Scientist: The target is an ADF-H domain-containing protein from the brown alga Ectocarpus, and the binder is an antibody Fv.

Target: MQVGEAKALHTTKRSSGIDVSDASLAEAWASIRTDGEPQTNWCAFTYAEGSNSVIKLLGSGIGGVSELCSTLLDSMVAFCGVRVGDDKGSARFHRILFVGEEVGGMKKGRAALAKNAVFAVFEGASGGDHDFSSVEDLSVASVFQ

Starting design: VH: EVQLVESGGGLVQPGGSLRLSCAASEFNDEDSLMSWVRQAPGKGLEWVSVIVPGGGIYYADSVKGRFTISRDNSKNTLYLQMNSLRAEDTGVYYCARHTFDPFDYWGQGTLVTVSS VL: DIQMTQSPSSLSASVGDRVTITCQASQDADNEVNWYQQKPGKAPKLLIFDARSLSTGVPSRFSASGSGTDFTFTISSLQPEDIATYYCHQDYGDAQTFGQGTRLEIK

Here is the predicted structure of the unmutated complex.
């Protein structure tokens, strides 16, 4: 049976074979979804060492996409969630698949297969899904301003 | 349980063409990566090509420009179109599937013989 | 392309022996090296992925280690059913490559 289950609380490994059960994933996203001061506004997930299927928290913070970019390398795969506020008091929530341009073809393919299961952790992504392959391109992307 | 069955091998003259097929019992483009790996008689394994989700395609240098990998998800089938065949292309051709789960699935292979 | 140089090319050992096979990558392969077993007349079988992780159902007597350029595969106590050829494999680069193989026989 299927699925990367969208709900992060009590989430266990699902039919896709991707394991997002680490509580830190859902907790990081919950911090971003919840209004707070200081406002957590990015998180990034990646593969646990020695695994093609277990996902762990790479980092989170309050420094926005600029800080997210400082944690990424063009040799990495990362699944990122980002909060961007607007002047009207609304927030938009974006999901980013980062597959660095130095990543080999098999790992790129695995990332594409994992995307939906991992993105299910990022509930309520009103800003949509985005793909990037270089830190430089991500750092200047206008959609996150 | 995934089963992979290759077909389309046979005897062909140098310069000829063959199309290999790999039928899968389950086939989901989002859940697997598909490769061709070959083995010349009495020799080691040689990777040939992989097709990944999203349409990424990679080839060994020895086959670039001559071989084309493709997949048809509606038929659960992976293909390898082999053109301009050479004697050194002789071998057993395996279809292999890689998933997120560390399980790795291989077919039993189909023999291609390139000989005049 | 990353070349994988596997050693030794053949090996004969007794049941219960510890067997070690090595593989050297021509360039950094990080931890993206896998190990396969192939018995005569059969398709290869994955034993170890990503340098050290055991594939499901593989006996614990099989293990592996390494990163970067130097990789080692070990059978801690050789069994009769381990007669096979063993291959290392890298999938770090766009082009994948296998080592030349190690043919293992039991005395």
């Amino acid at each position: 049976m299927q699925v990367g289950e969208a709900k992060a609380l009590h989430t266990t490994k699902r039919s896709s074979g991707i394991d997002v059960s680490d509580a830190s994933l859902a907790e990081a996203w919950a911090s971003i979804r919840t209004d707070g001061e200081p406002q957590t506004n990015w998180c990034a997930f990646t593969y646990a060492e020695g695994s093609n299927s277990v996902i762990k928290l790479l980092g989170s913070g309050i420094g926005g996409v600029s800080e997210l970019c400082s944690t990424l390398l063009d040799s990495m795969v990362a699944f990122c969630g980002v909060r961007v506020g607007d002047d009207k008091g609304s927030a938009r929530f974006h999901r980013i698949l980062f597959v660095g341009e130095e990543v080999g073809g098999m790992k790129k393919g695995r990332a594409a297969l994992a995307k939906n299961a991992v993105f299910a952790v990022f509930e309520g992504a009103s800003g949509g899904d985005h793909d990037f392959s270089s830190v430089e391109d991500l750092s200047v992307a206008s959609v996150f301003q | 349980e995934v089963q992979l069955v290759e077909s389309g091998g046979g005897l062909v003259q140098p310069g000829g063409s063959l199309r290999l097929s790999c039928a899968a019992s389950e086939f989901n483009d989002e859940d697997s990566l598909m490769s061709w790996v070959r083995q010349a008689p009495g020799k080691g394994l040689e990777w040939v090509s992989v097709i990944v989700p999203g349409g990424g395609i990679y080839y060994a240098d020895s086959v670039k420009g001559r071989f084309t990998i493709s997949r048809d998800n509606s038929k659960n089938t992976l293909y390898l179109q082999m053109n301009s065949l050479r004697a050194e292309d002789t071998g057993v051709y395996y279809c292999a599937r890689h998933t997120f789960d560390p399980f790795d699935y291989w077919g039993q292979g189909t023999l291609v013989t390139v000989s005049s | 392309d990353i070349q994988m140089t596997q050693s030794p090319s053949s090996l004969s050992a007794s049941v219960g022996d510890r067997v070690t096979i090595t593989c050297q990558a021509s360039q950094d392969a990080d931890n993206e090296v896998n190990w396969y077993q192939q018995k005569p007349g059969k398709a290869p079988k994955l034993l170890i992925f990503d340098a050290r992780s055991l594939s499901t159902g593989v006996p614990s007597r099989f293990s592996a280690s390494g990163s970067g350029t130097d990789f080692t595969f070990t059978i801690s106590s050789l069994q009769p059913e381990d007669i096979a050829t063993y291959y290392c494999h890298q999938d770090y680069g766009d082009a994948q490559t296998f080592g030349q193989g190690t043919r293992l026989e039991i005395k």

What is the site like?

Colleague: It centres on a helical stretch bearing the target's Met106, Gly109, Arg110 and Leu113, flanked by loops carrying Ile18 and Asn52. Numbering runs sequentially along each chain, without an antibody scheme. All structures and binding effects here are computed, not measured.

Scientist: With arginine in place of heavy-chain Val52 and phenylalanine in place of light-chain Asn31, would binding be weaker or stronger?

Colleague: Weaker, the prediction says. Val52 rests on the target's Gly109, whereas arginine hydrogen-bonds to the backbone of Gly105. Phenylalanine lies against the target's Gly50 to Asn52, but the pose shifts and heavy-chain Tyr58 loses Gly105. Neither edit can be blamed alone.

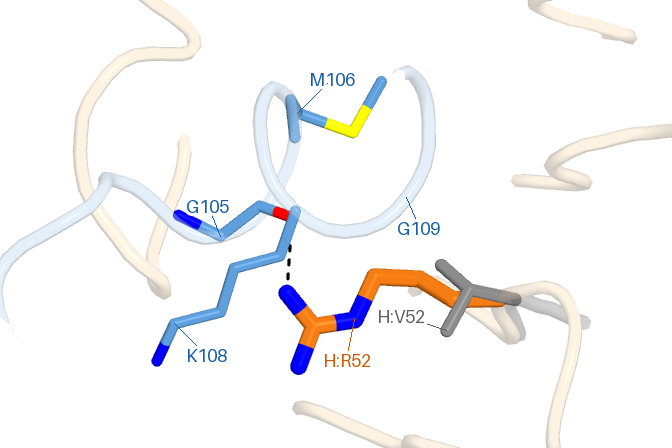
Arginine in place of heavy-chain Val52 near target Gly105 and Gly109, old binder overlaid on the new pose, with the old side chain gray, the new orange and the target blue. Here and below, any dashes link polar atoms that lie close in one sampled model; the text counts only contacts that most of the models share.

Scientist: Tell me if serine in place of heavy-chain Val52, with leucine in place of light-chain Gln96, compromises binding.

Colleague: Yes, severely, as modelled. The original residues touch the target's Gly109 and Met106 respectively. The variant has no reliable pose, so its contacts cannot explain the loss.

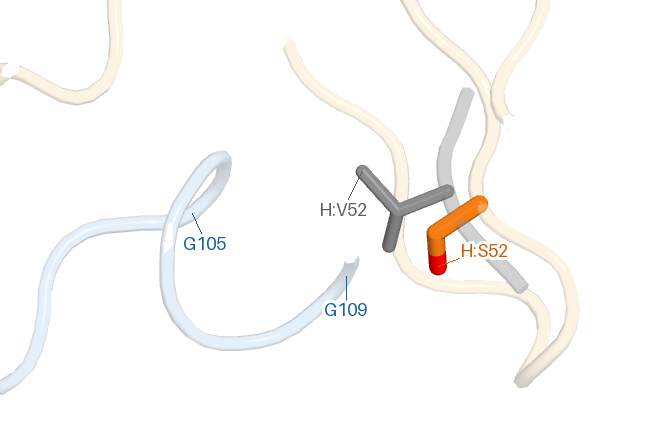
Serine in place of heavy-chain Val52, with target Gly105 and Gly109.

Scientist: Is leucine in place of heavy-chain His98 a gain, a loss or neutral?

Colleague: A predicted loss. Histidine sits against the target's Met106, which leucine only grazes in a shifted pose. A flat ring may meet the methionine better than a branched chain does.

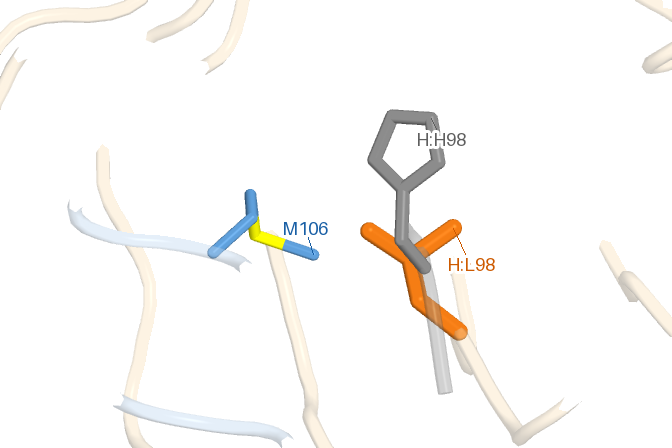
Leucine in place of heavy-chain His98, with target Met106.

Scientist: Characterise the outcome of glutamate in place of heavy-chain Phe100.

Colleague: Impaired binding is expected. Phenylalanine nestles among the target's Gly17, Ile18, Arg110, Leu113 and Ala114. Glutamate yields no trustworthy pose, plausibly because a charge is costly to bury in this largely nonpolar patch.

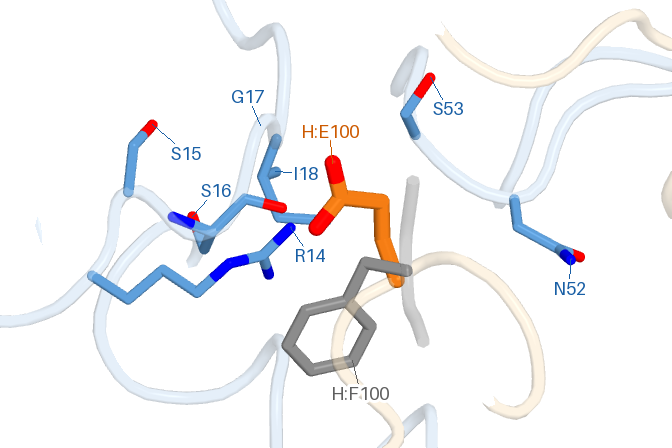
Glutamate in place of heavy-chain Phe100, with target Gly17, Ile18 and Asn52.

Scientist: Does tyrosine in place of heavy-chain His98 tend to improve or spoil binding?

Colleague: It tends to spoil it in the prediction. Tyrosine meets the target's Arg110 instead of Met106, and as the pose moves, heavy-chain Phe100 loses Ile18 and Leu113. Both replacements give up close contact with Met106, suggesting that histidine's particular size and shape matter.

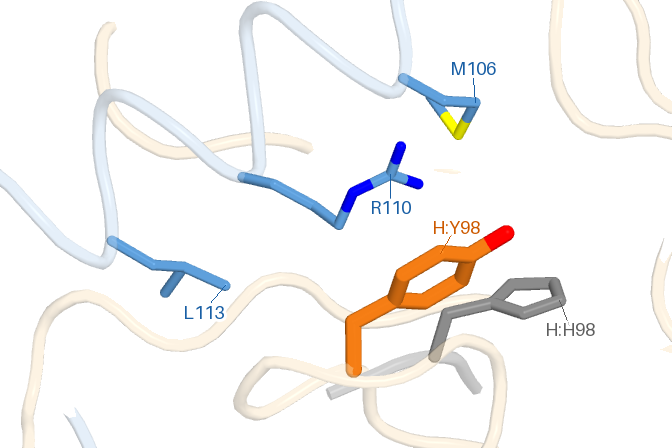
Tyrosine in place of heavy-chain His98, with target Met106, Arg110 and Leu113.

Scientist: Would leucine in place of heavy-chain Phe100, with alanine in place of light-chain Glu32, weaken or strengthen binding?

Colleague: Probably neither; the predictions are roughly equal. Leucine keeps the target's Gly17, Ile18 and Leu113, adding Ser16 but losing Arg110 and Ala114. Alanine drops glutamate's faint contact with Lys107 and Arg110. The starting design remains the running best.

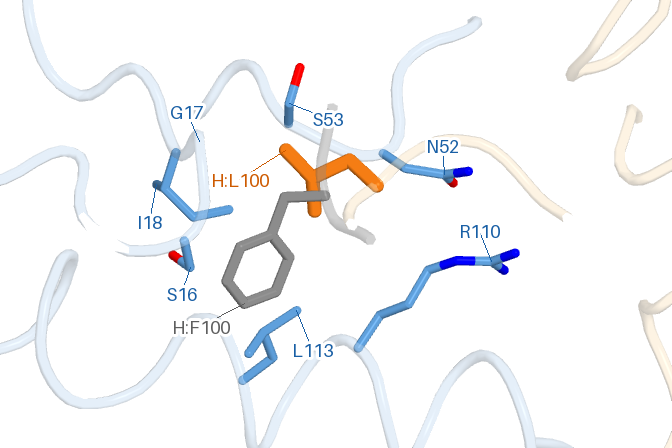
Leucine in place of heavy-chain Phe100, with target Ser16, Ile18 and Leu113.

Scientist: Tell me if leucine in place of both heavy-chain Phe100 and light-chain Asp50 compromises binding.

Colleague: It doesn't; it is predicted to strengthen it. Light-chain Leu50 trades a hydrogen bond to the target's Asn52 for packing along Gly50, Ser51 and Asn52, while heavy-chain Leu100 retains only Ile18. In the shifted pose, heavy-chain Asp31 reaches the target's Leu113 and light-chain Arg52 forms a salt bridge with Glu49. A closer fit to that loop may explain the gain, which belongs to the pair. Both edits enter the running best.

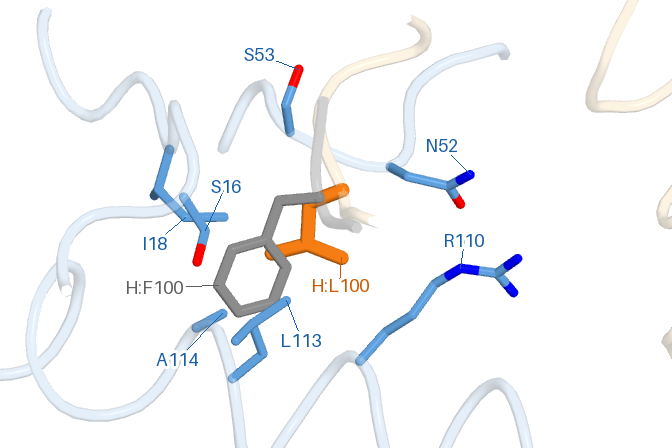
Leucine in place of heavy-chain Phe100, with target Ile18, Asn52 and Leu113.

Scientist: Label alanine in place of light-chain Glu32, alone this time, as gain, loss or neutral.

Colleague: A large computed gain. In the running best, glutamate forms a salt bridge with the target's Lys107; alanine makes no lasting contact. Light-chain Gln96 also loses Met106, but heavy-chain Asp101 now hydrogen-bonds to the target's Ser51 and the backbone of Asn52. Removing the bridge may let the antibody settle against that loop. The earlier step containing this edit shows no gain, so context seems to matter. Alanine is carried forward.

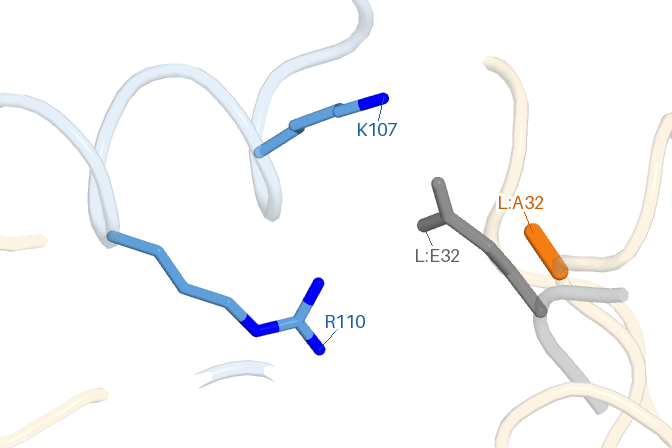
Alanine in place of light-chain Glu32, with target Lys107 and Arg110.

Scientist: Characterise the outcome of leucine in place of light-chain Val33.

Colleague: Essentially unchanged binding, as modelled. Neither residue holds a contact with the target, although heavy-chain Asp101 loses its bond to the backbone of the target's Ser53. Valine stays.

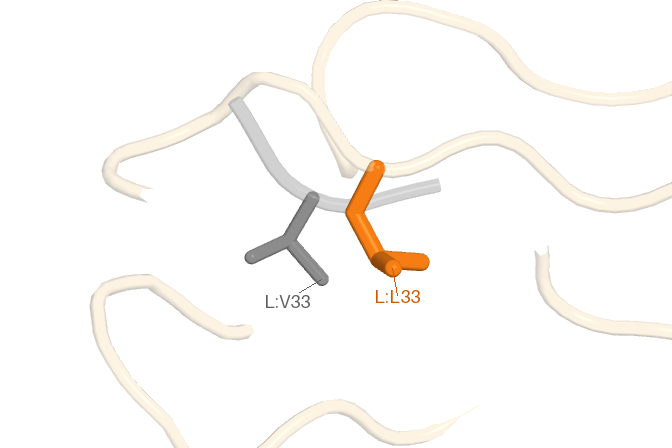
Leucine in place of light-chain Val33, with no target residue close enough to draw.

Scientist: Does leucine in place of heavy-chain Asp101, with serine in place of light-chain Asp91, improve or spoil binding?

Colleague: It is predicted to spoil it badly. Asp101 hydrogen-bonds along the target's Ser51 to Ser53, while Asp91 touches Met106 and pairs with Arg110. No dependable pose emerges. Two polar anchors are probably gone, but this step cannot separate their effects.

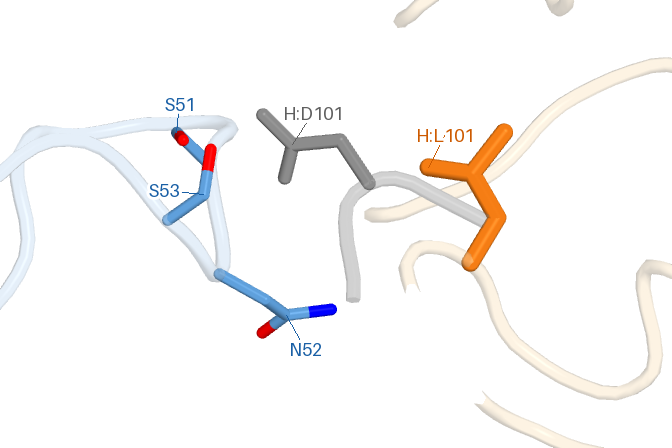
Leucine in place of heavy-chain Asp101, overlaid on the earlier pose, with target Ser51, Asn52 and Ser53.

Scientist: Would methionine in place of heavy-chain Leu33 bind weaker than the running best, or stronger?

Colleague: Much weaker, by prediction. Methionine keeps leucine's contacts with the target's Met106 and Arg110 and adds Gly109. However, the pose shifts and heavy-chain Asp101 loses its bonds to Ser51 and Asn52. The longer side chain may reseat the antibody at the loop's expense.

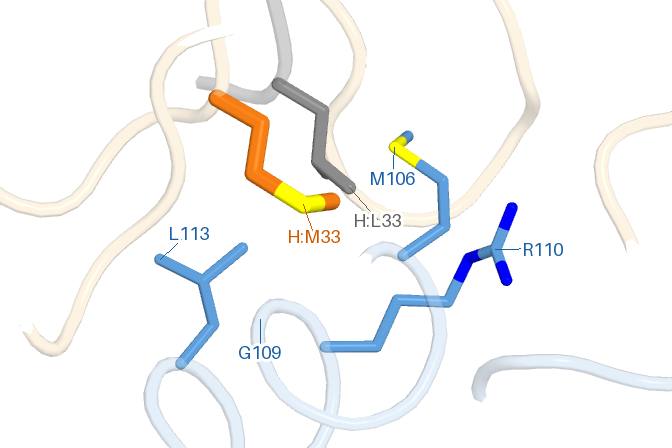
Methionine in place of heavy-chain Leu33, with target Met106, Gly109 and Arg110.

Scientist: Tell me if glutamine in place of heavy-chain Pro53 compromises binding.

Colleague: Yes, the computed loss is large. Proline lies against the target's Gly109 and Leu113, whereas glutamine just brushes Leu113. Despite new packing elsewhere, heavy-chain Leu100 loses Leu113 and heavy-chain Asp101 loses Ser53. A compact, nonpolar ring likely suits this helix face better than a flexible amide.

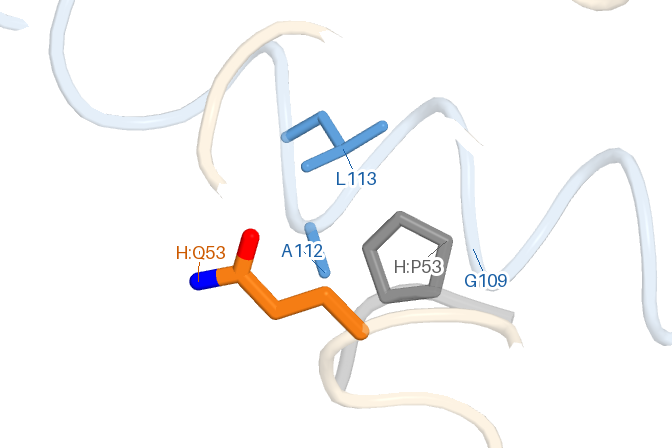
Glutamine in place of heavy-chain Pro53, with target Gly109, Ala112 and Leu113.

Scientist: Gain, loss or neutral for isoleucine in place of heavy-chain Val52?

Colleague: A large predicted loss. Valine touches the target's Met106 and Gly109; isoleucine touches Gly105 and Gly109. Heavy-chain Leu100 also loses the target's Asn52, and heavy-chain Asp101 loses Ser51. Glycines let a partner come very close to a helix, so even one extra carbon may upset the fit.

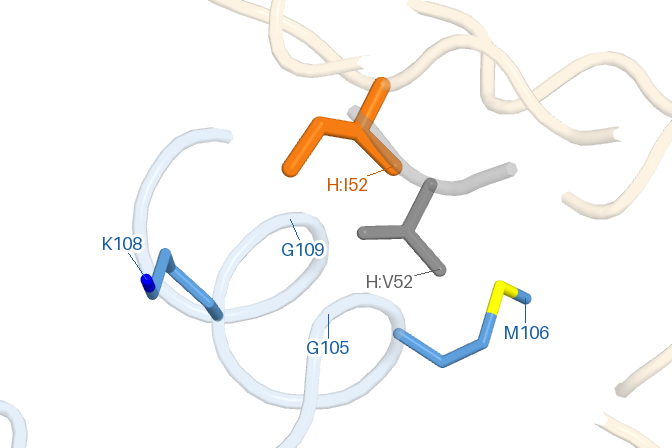
Isoleucine in place of heavy-chain Val52, with target Gly105, Met106 and Gly109.

Scientist: Characterise the outcome of leucine in place of heavy-chain Asp101 with aspartate in place of light-chain Asn31.

Colleague: Greatly impaired binding, as modelled. Leucine cannot reproduce the hydrogen bonds to the target's Ser51 to Ser53 and merely skims Gly17. The light-chain edit swaps a glancing contact with Glu49 for similar ones with Gly50 and Ser51. The shifted pose gains some helix packing, apparently too little to compensate.

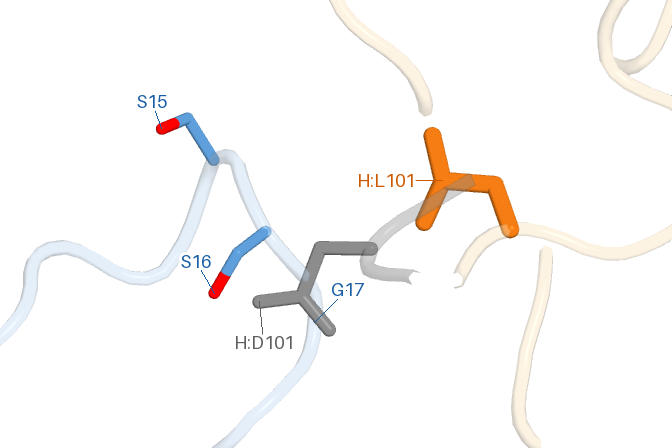
Leucine in place of heavy-chain Asp101, old binder overlaid on the new pose, with target Ser15, Ser16 and Gly17.

Scientist: Does threonine in place of heavy-chain Asp101 tend to improve or spoil binding?

Colleague: It spoils predicted binding markedly. Threonine also leaves the target's Ser51 to Ser53 and hardly reaches Gly17, while heavy-chain Leu100 loses Asn52 as the pose moves. This single edit suggests that polarity is not enough: a carboxylate can accept several hydrogen bonds from serine hydroxyls and backbone amides.

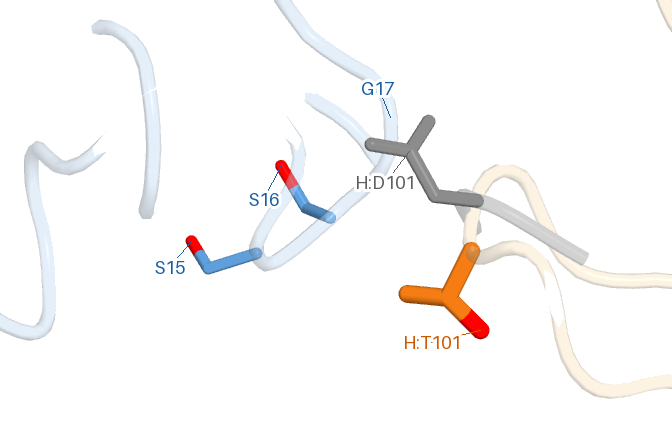
Threonine in place of heavy-chain Asp101, old binder overlaid on the new pose, with target Ser15, Ser16 and Gly17.

Scientist: Would isoleucine in place of light-chain Asp91 make binding weaker or stronger?

Colleague: Far weaker, the prediction says. Aspartate touches the target's Met106 and forms a salt bridge with Arg110, and isoleucine leaves no credible pose. Like serine earlier, it lacks the negative charge that Arg110 probably needs.

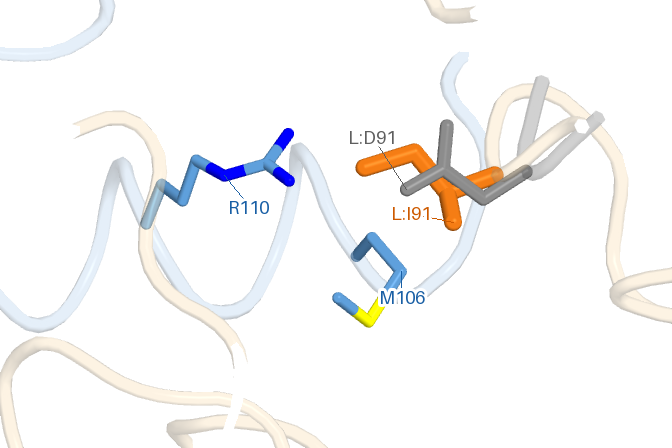
Isoleucine in place of light-chain Asp91, overlaid on the earlier pose, with target Met106 and Arg110.

Scientist: Which design is best overall?

Colleague: The one with leucine in place of heavy-chain Phe100 and light-chain Asp50, and alanine in place of light-chain Glu32. It is predicted to bind far better than the start, with a confidently modelled interface.

Final design: VH: EVQLVESGGGLVQPGGSLRLSCAASEFNDEDSLMSWVRQAPGKGLEWVSVIVPGGGIYYADSVKGRFTISRDNSKNTLYLQMNSLRAEDTGVYYCARHTLDPFDYWGQGTLVTVSS VL: DIQMTQSPSSLSASVGDRVTITCQASQDADNAVNWYQQKPGKAPKLLIFLARSLSTGVPSRFSASGSGTDFTFTISSLQPEDIATYYCHQDYGDAQTFGQGTRLEIK

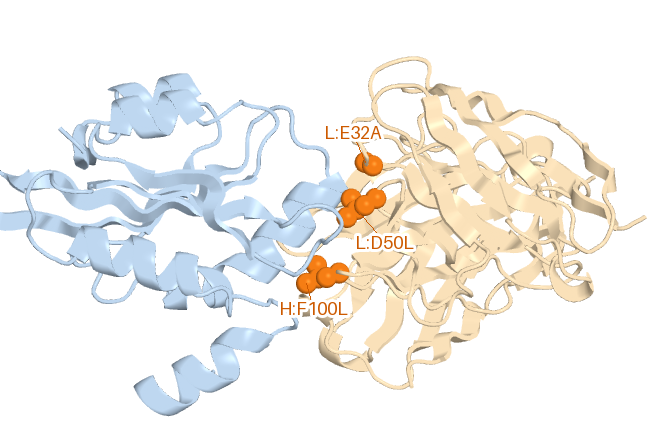
The final complex, with the target pale blue, the binder pale orange and side chains that differ from the start as orange spheres.

Scientist: What does this target want from a binder?

Colleague: The predictions favor holding the helix and the Glu49 to Ser53 loop together. The target's Met106, Gly109 and Leu113 suit closely fitted side chains: heavy-chain Leu33, Val52, Pro53 and His98. Its Ile18 suits a nonpolar residue such as heavy-chain Leu100, and its Arg110 an acid, light-chain Asp91. Along the loop, heavy-chain Asp101 supplies hydrogen bonds, light-chain Leu50 packing and light-chain Arg52 a salt bridge, with a small alanine preferred at light-chain position 32.

The predictions argue against longer side chains on the helix face, an acid at heavy-chain position 100, and removing either anchoring aspartate. An added contact, even a salt bridge, appears not to pay if it costs the hold on the loop.